Changing a minibinder against a bacterial deoxynucleoside monophosphate kinase

The starting design is a helical minibinder of 66 residues, modelled against a bacterial deoxynucleoside monophosphate kinase. Every structure and binding outcome here is computed, and none is measured.

Target sequence: MKLHLFGIVGKAYVGKTTIGDHLTANFDYARVAFADPLKKMLITAGMCTHEECYGAKTERSRWLMQKVGTEIFRKQVDPLYWVNRCEDEICRIMGEEKKHVVVDDVRFPEEAKRIRDLGGVLIKVERIGYTDETAGTTHDSERFVDSIDCDYTIRAESGDVEKLIRCIEEIIGERP

Starting binder sequence: NLLKEVLKLFRENPGEDDATVADKVKEEIEKHKDFDEETKEDVLALLLILLKMDGDELEELLEAFQ

Predicted complex (target, then binder):
């Protein structure tokens, strides 16, 4: 059996968590995020709490993630810093734990490229009817989502958990 | 909190060269045996960058930790 690497591409609240939860609970996937090394570093240094990183984010915690993650590391150290750290974890999990991996926060072209270079597959998730409420948004983390070419697209109405699950299971079945 | 420990080292050692302060920061990080090695490397990298930051930019960042 070949281990799968999936990257989930989509804007906030389109159902990425639902897909990730299903894969981890029912197909023994490990869930990984490009943002995990940054969050872990901030928590370890005492700059943010676990809740501020993984739960209810505040204006302060969002500012710190942008300042440290982008303005310091990506711009001053290496534009691929977090991409490289995430790749190391993906490779460790697939090589040592022998698990499929789902990366649930693909937002940038360089992240998408790394998933493909590792032999992974990109899956775009879109919510039907979302466009009217997002007209004119300027959120940096979501600016590139529409421009990322994906191998599959899942479209579902808000709350249609069964369609999300059916679609991801069909994709798994197409990839022996 | 590790950041506060490092800032205390900075304040207690005014005028020391960067290499000496970096060694002390590394020693402080190594006291935390429960951190994984990759995260220790990330934290060290951050703290060394902070040591070289312009004072106004560093002060802004430190106020966000309050």
């Amino acid at each position: 059996m070949k281990l799968h690497l999936f990257g989930i591409v989509g804007k906030a609240y389109v159902g990425k968590t639902t897909i990730g939860d299903h894969l981890t609970a029912n197909f023994d996937y490990a869930r990984v995020a490009f943002a995990d090394p940054l969050k872990k570093m901030l928590i370890t240094a005492g700059m943010c709490t676990h809740e501020e990183c993984y739960g209810a984010k505040t204006e302060r915690s969002r500012w710190l993630m942008q300042k440290v993650g982008t303005e310091i590391f990506r711009k001053q150290v290496d534009p691929l810093y977090w991409v490289n750290r995430c790749e190391d974890e993906i490779c460790r999990i697939m090589g040592e734990e022998k698990k499929h991996v789902v990366v649930d926060d693909v937002r940038f072209p360089e992240e998408a490229k790394r998933i493909r270079d590792l032999g992974g597959v990109l899956i775009k998730v879109e919510r039907i009817g979302y466009t009217d409420e997002t007209a004119g948004t300027t959120h940096d983390s979501e600016r590139f989502v529409d421009s990322i070419d994906c191998d599959y697209t899942i479209r579902a109405e808000s709350g249609d958990v069964e369609k999300l699950i059916r679609c991801i299971e069909e994709i798994i079945g197409e990839r022996p | 909190n590790l950041l506060k420990e490092v800032l205390k080292l900075f304040r207690e050692n005014p005028g020391e060269d960067d290499a000496t302060v970096a060694d002390k920061v590394k020693e402080e990080i190594e006291k935390h045996k429960d951190f994984d090695e990759e995260t220790k490397e990330d934290v060290l990298a951050l703290l060394l960058i902070l040591l070289k930051m312009d004072g106004d930019e560093l002060e802004e960042l430190l106020e966000a930790f309050q």

The binder sits on a mostly helical face of the target, chiefly through its third and fourth helices. In the third, binder L46 lies among target M41, M47, V68 and F73, while binder D42 hydrogen-bonds to target Y81 and forms a salt bridge with R85. The fourth helix rests along target W63 and L64, and the binder's N-terminus meets target A45 and G46. Each variant is built on the running best and compared with it, beginning with this design.

1. Does E38D make the binder stickier to the target? No, it is predicted to be about equally sticky. Binder E38, in the third helix, forms a salt bridge with target R85 but also lies near the like charge of target D88. The shorter aspartate keeps the bridge and avoids that close approach, with no evident benefit. The starting design remains the running best.

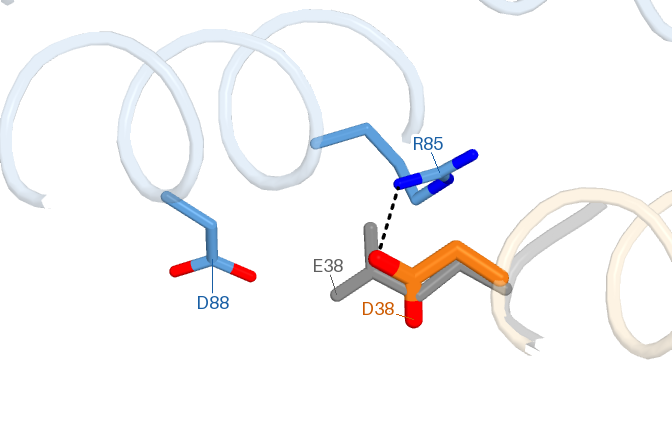
E38D is shown beside target R85 and D88, with the old side chain gray, the new one orange and the target's residues blue. In every panel, a dashed line is a polar contact in that particular model; only those that persist from model to model count as bonds in the text.

2. With L2E + A64D, would the binder hold the target more firmly? No, about as firmly as before, by prediction. Binder L2, in the first helix, rests on target A45, and A64, in the fourth, lies against target W63 and L64 with a backbone hydrogen bond to R60. The glutamate finds no steady partner, the aspartate only grazes R60, and binder N1 leaves target G46. A new backbone bond from binder L61 to R60 may partly compensate. Neither change is kept.

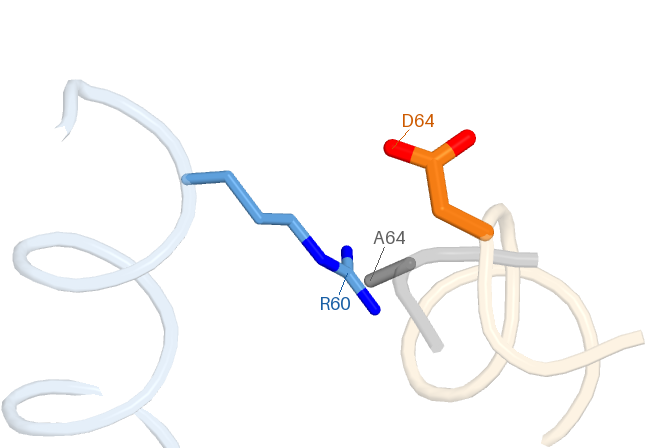
A64D is shown near target R60, with the old binder laid onto the new pose.

3. Is binding gained or reduced with D42Y + F65Y? Predicted binding is greatly reduced. Binder D42 rests on target M41 and bonds to both Y81 and R85, while binder F65, at the end of the fourth helix, covers target M47 and L64. The variant cannot be placed reliably, so its contacts are unknown. Tyrosine removes the charge facing R85 and adds a hydroxyl near a greasy surface, and either could be costly. Both changes are dropped.

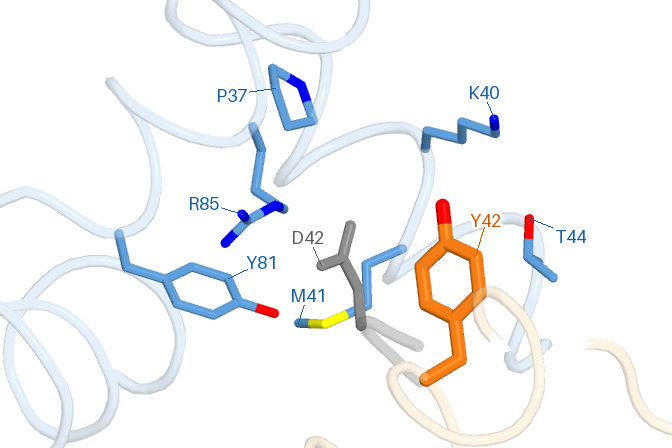
D42Y is shown with target P37, K40, M41, T44, Y81 and R85.

4. In your view, does F35Y + D42E push affinity up or down? Down, and far down, in the prediction. Binder F35, in the loop before the third helix, originally leans on target T44, but this variant has no dependable pose. Glutamate preserves the charge at position 42, so aspartate's shorter reach may be what suits target Y81 and R85. The added hydroxyl at position 35 could also be responsible. The running best stands.

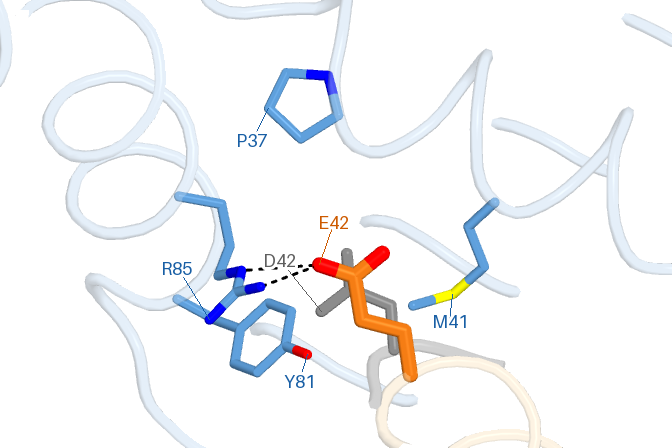
D42E is shown with target P37, M41, Y81 and R85.

5. Is L46K + A64L worth pursuing for binding? No, it is predicted to bind far worse, and its position on the target is uncertain. Binder L46 occupies the hydrophobic pocket of target M41, M47, V68 and F73, where a lysine would have to shed water with no acid to pair with. That is the likelier cause, although A64L, beside target W63 and L64, is not tested alone. Neither change is carried forward.

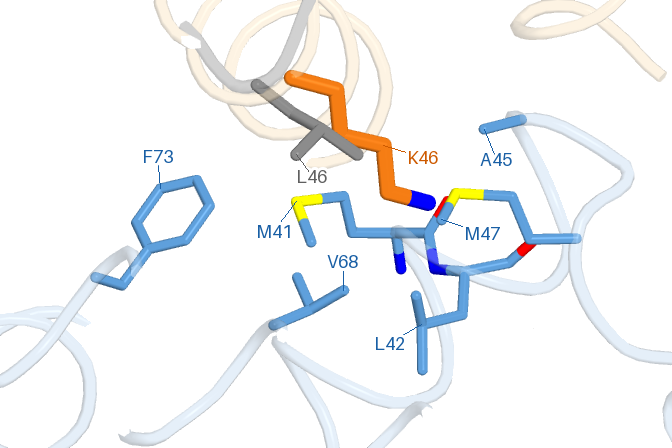
L46K is shown among target M41, L42, A45, M47, V68 and F73, with the variant laid onto the earlier design's pose.

6. Does L46Y make the binder stickier? No, it is predicted to be far less sticky. This time the loss belongs to binder position 46 alone. The model offers no trustworthy pose, but tyrosine would bring a hydroxyl among target M41, M47, V68 and F73, whose side chains offer it little hydrogen bonding. Burying that polar group is a plausible penalty. Leucine stays in the running best.

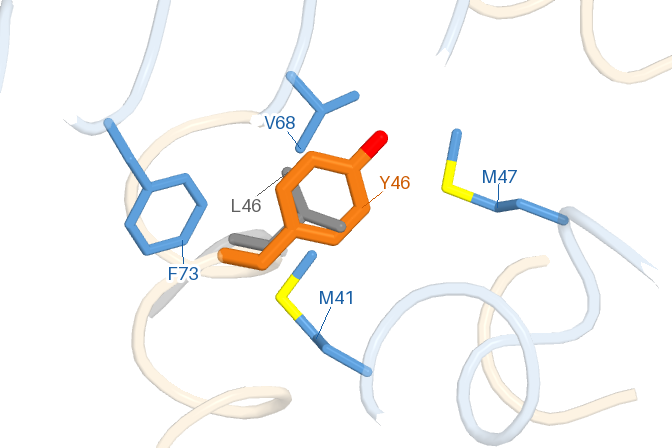
L46Y is shown with target M41, M47, V68 and F73.

7. Would the binder hold on more firmly with D36Y + E38K? No, much less firmly, according to the model. Binder D36, in the loop before the third helix, pairs with target K40, and binder E38 pairs with target R85. The variant removes both acids and puts a positive charge where it could repel R85. With no reliable pose, that repulsion is only an inference, and the bulky tyrosine may share the blame. Both changes are discarded.

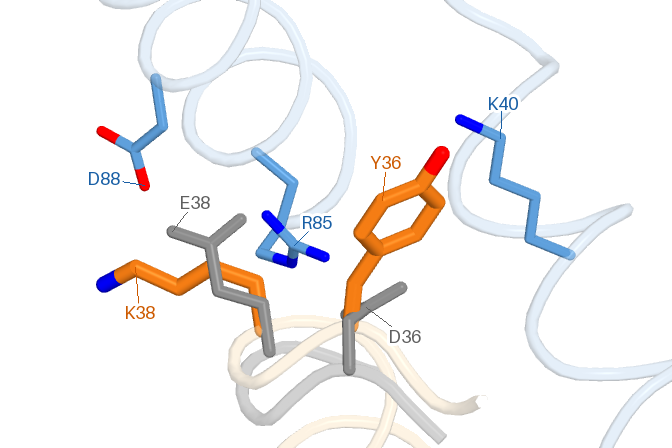
E38K and D36Y are shown with target K40, R85 and D88.

8. Is binding gained or reduced with V43I? Gained, in the prediction. Binder V43, in the third helix, touches target M41 and T44, whereas isoleucine, one carbon larger, touches M41 and A45. Binder L46 now also reaches target I72, and binder L3 meets target M47. Binder L2 and L3 give up their hold on target A45, and binder T39 leaves target K40. A snugger hydrophobic fit probably outweighs those losses. This variant becomes the running best.

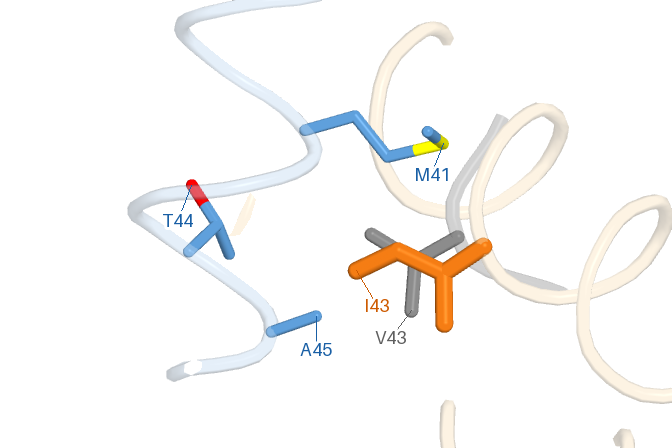
V43I is shown with target M41, T44 and A45.

9. Which way would you expect L46F + F65V to move affinity? Up, the model predicts. Phenylalanine at binder position 46 keeps leucine's contacts with target M41, V68, I72 and F73 and adds M47. The smaller valine at position 65 still touches M47, and binder E57 settles against target K67. The pocket evidently accepts a ring, which points to the hydroxyl as tyrosine's problem. Fuller packing may explain the gain, but the changes are not separated. Both enter the running best.

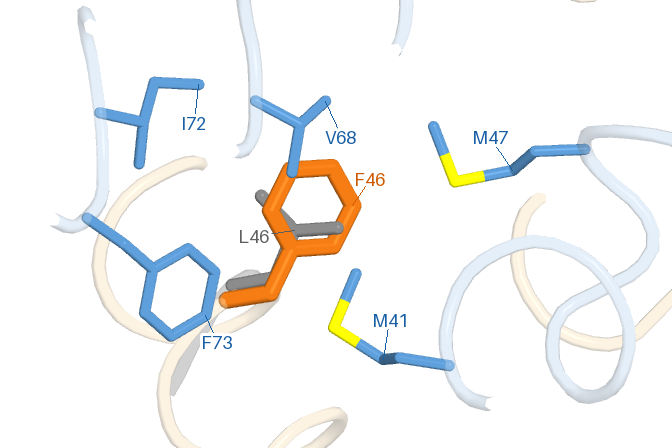
L46F is shown among target M41, M47, V68, I72 and F73.

10. Is L2K + V65S worth pursuing for binding? No, it is predicted to bind worse. At binder position 2, lysine merely brushes target A45, as leucine does in the running best. Serine at position 65 touches target M47, as valine does. The contacts therefore do not explain the loss, though a small polar side chain may cover methionine less well. Neither change is kept.

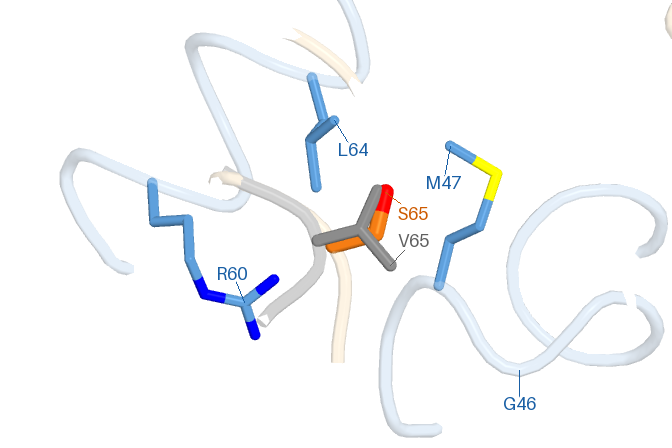
V65S is shown with target G46, M47, R60 and L64.

11. Does N1S + L2I make the binder stickier? Yes, stickier by prediction. Binder N1 touches target G46 and hydrogen-bonds to its backbone, whereas serine gives that up and only skims target A45. Isoleucine at position 2 makes a real contact with A45, which leucine was hardly reaching. That nonpolar fit may be worth more than an exposed hydrogen bond, although either change could be responsible. Both join the running best.

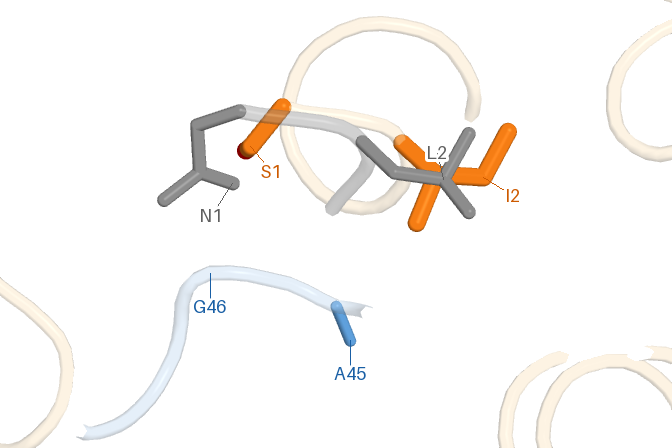
N1S and L2I are shown with target A45 and G46.

12. With A64M, would the binder grip more firmly? No, its predicted grip is about as firm as before. Methionine retains alanine's backbone hydrogen bond to target R60 and its contacts with target W63 and L64, and also lies against R60. This end of the fourth helix seems to have room for a longer side chain without rewarding it. Alanine stays.

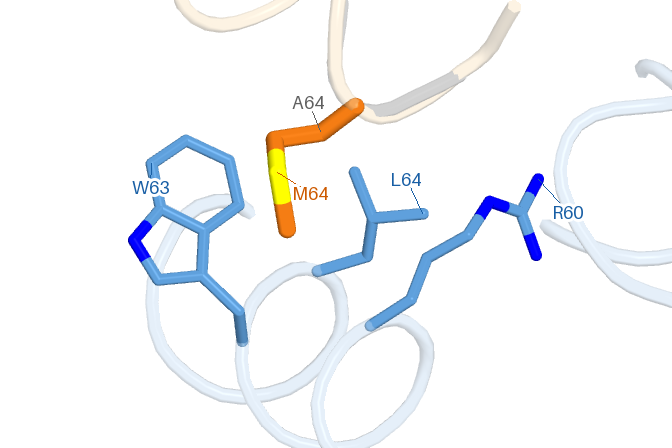
A64M is shown with target R60, W63 and L64.

13. Is binding gained or reduced with E38G? Neither, as predicted binding is essentially unchanged. In the running best, binder E38 rests against target R85 but no longer forms a salt bridge with it. Glycine leaves only a glancing contact, which suggests that the glutamate side chain contributes little. The change is not kept.

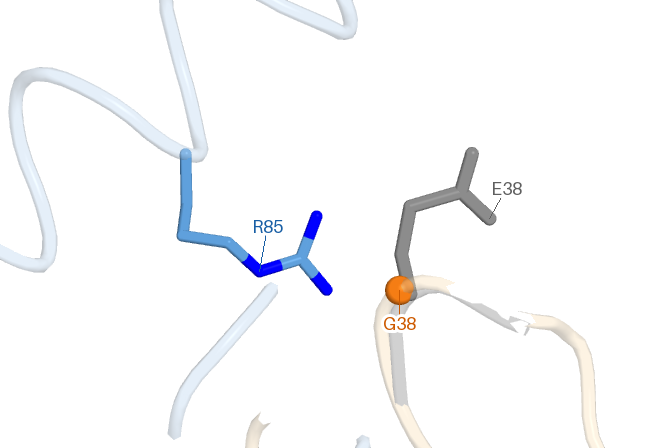
E38G is shown beside target R85.

14. Would you say E38F + A45R pushes affinity up or down? Neither direction, the prediction suggests. Binder F38 extends glutamate's contact with target R85 to D88 and E89 and makes a backbone hydrogen bond to R85. Arginine at binder position 45, in the third helix, touches target F73 as alanine does. Binder E41 gains a salt bridge to R85, but binder D36 loses its bridge to target K40, and binder F46 leaves target I72. The gains and losses may cancel, and the running best stands.

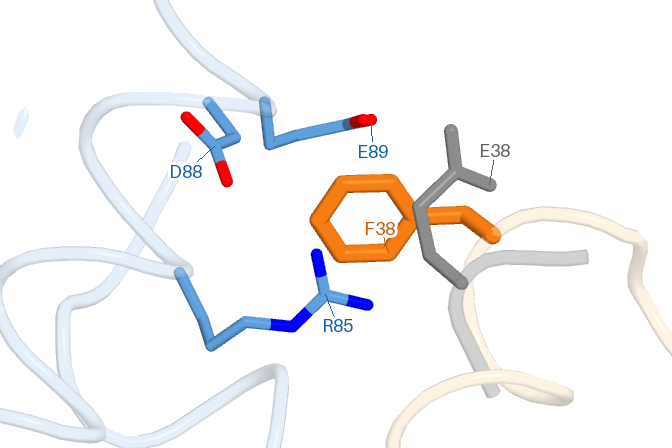
E38F is shown with target R85, D88 and E89.

15. Is D36N + M53F worth pursuing for binding? No, its predicted binding is worse. Neutral asparagine at binder position 36 gives up the salt bridge to target K40. Phenylalanine at position 53, in the loop after the third helix, touches target I72 as methionine does, but binder E57 loses its contact and salt bridge with target K67. The previous variant loses the K40 bridge at no net cost, so disturbance near K67 may matter more. Both changes are dropped.

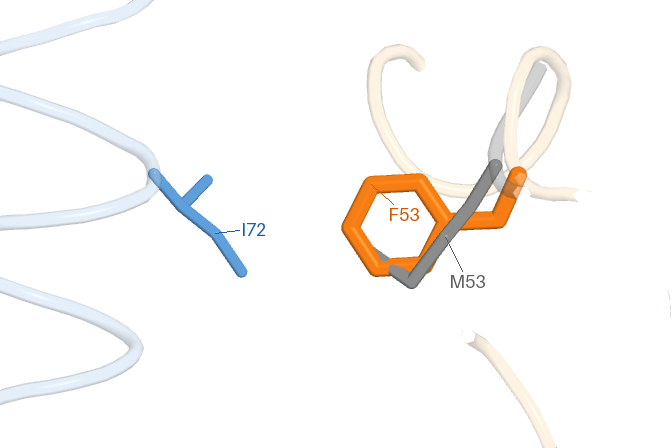
M53F is shown beside target I72.

16. Does P14A + A45H make the binder stickier? No, about equally sticky in the model. Binder position 14 lies in a loop and has no steady target contact with either residue. Histidine at position 45 extends alanine's contact with target F73 to V77 and Y81, and binder I49 reaches target Q76. The contacts alone do not say why this extra surface brings no gain. Neither change is kept.

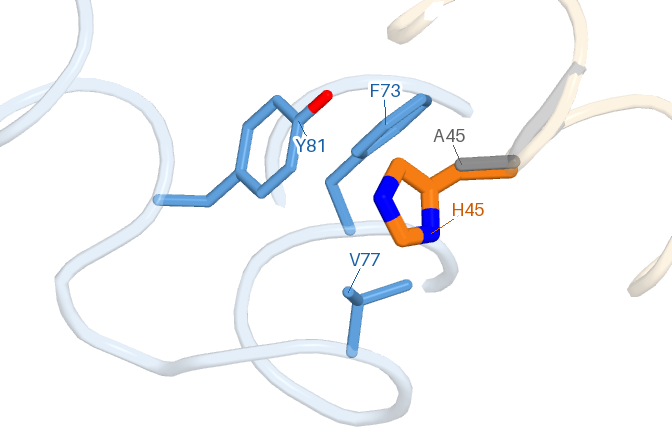
A45H is shown with target F73, V77 and Y81.

17. Would T39I + I49V give the binder a firmer hold? No, the predicted hold is about the same. Both positions are in the binder's third helix. I39 adds target K40 and M41 to threonine's contact with T44, and the smaller V49 still touches target I72. Binder I43, which has shifted off target M41 in the running best, meets it again, while binder D36 loses its bridge to K40. Added packing may offset that loss and the trimmed side chain. The running best is unchanged.

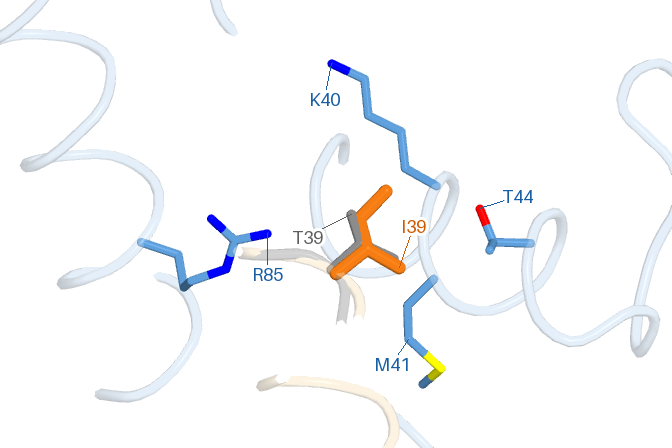
T39I is shown with target K40, M41, T44 and R85.

The best design overall comes from variant 11 and carries N1S + L2I + V43I + L46F + F65V. It is predicted to bind far better than the starting design, and its interface is modelled with confidence.

Final binder sequence: SILKEVLKLFRENPGEDDATVADKVKEEIEKHKDFDEETKEDILAFLLILLKMDGDELEELLEAVQ

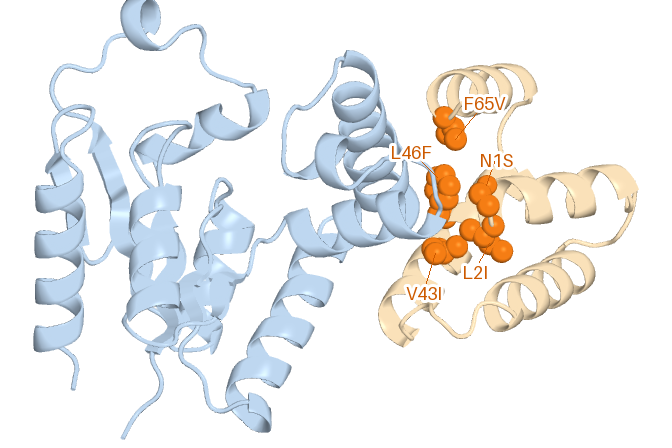
The whole final complex is shown with the target pale blue, the binder pale orange and the side chains that differ from the start as orange spheres.

The predictions favor a binder that fills the target's hydrophobic patch with nonpolar side chains. Binder position 46 is central, with phenylalanine among target M41, M47, V68, I72 and F73 in the best design. Isoleucine is favored at position 43, beside target T44 and A45. Isoleucine at position 2, on target A45, and valine at position 65, on target M47, also belong to improved variants, though each arrives with a partner change.

Around that patch, the predictions favor keeping the short acid D42 against target Y81 and R85, and probably E57 against target K67, although neither is tested alone. Binder positions 38, 45 and 64 accept varied side chains, but added contact there brings no predicted gain. The clearest thing to avoid is tyrosine at position 46. Lysine at 46 or 38 and replacements for D42 appear only in paired changes, all predicted to bind far worse, so they too call for caution.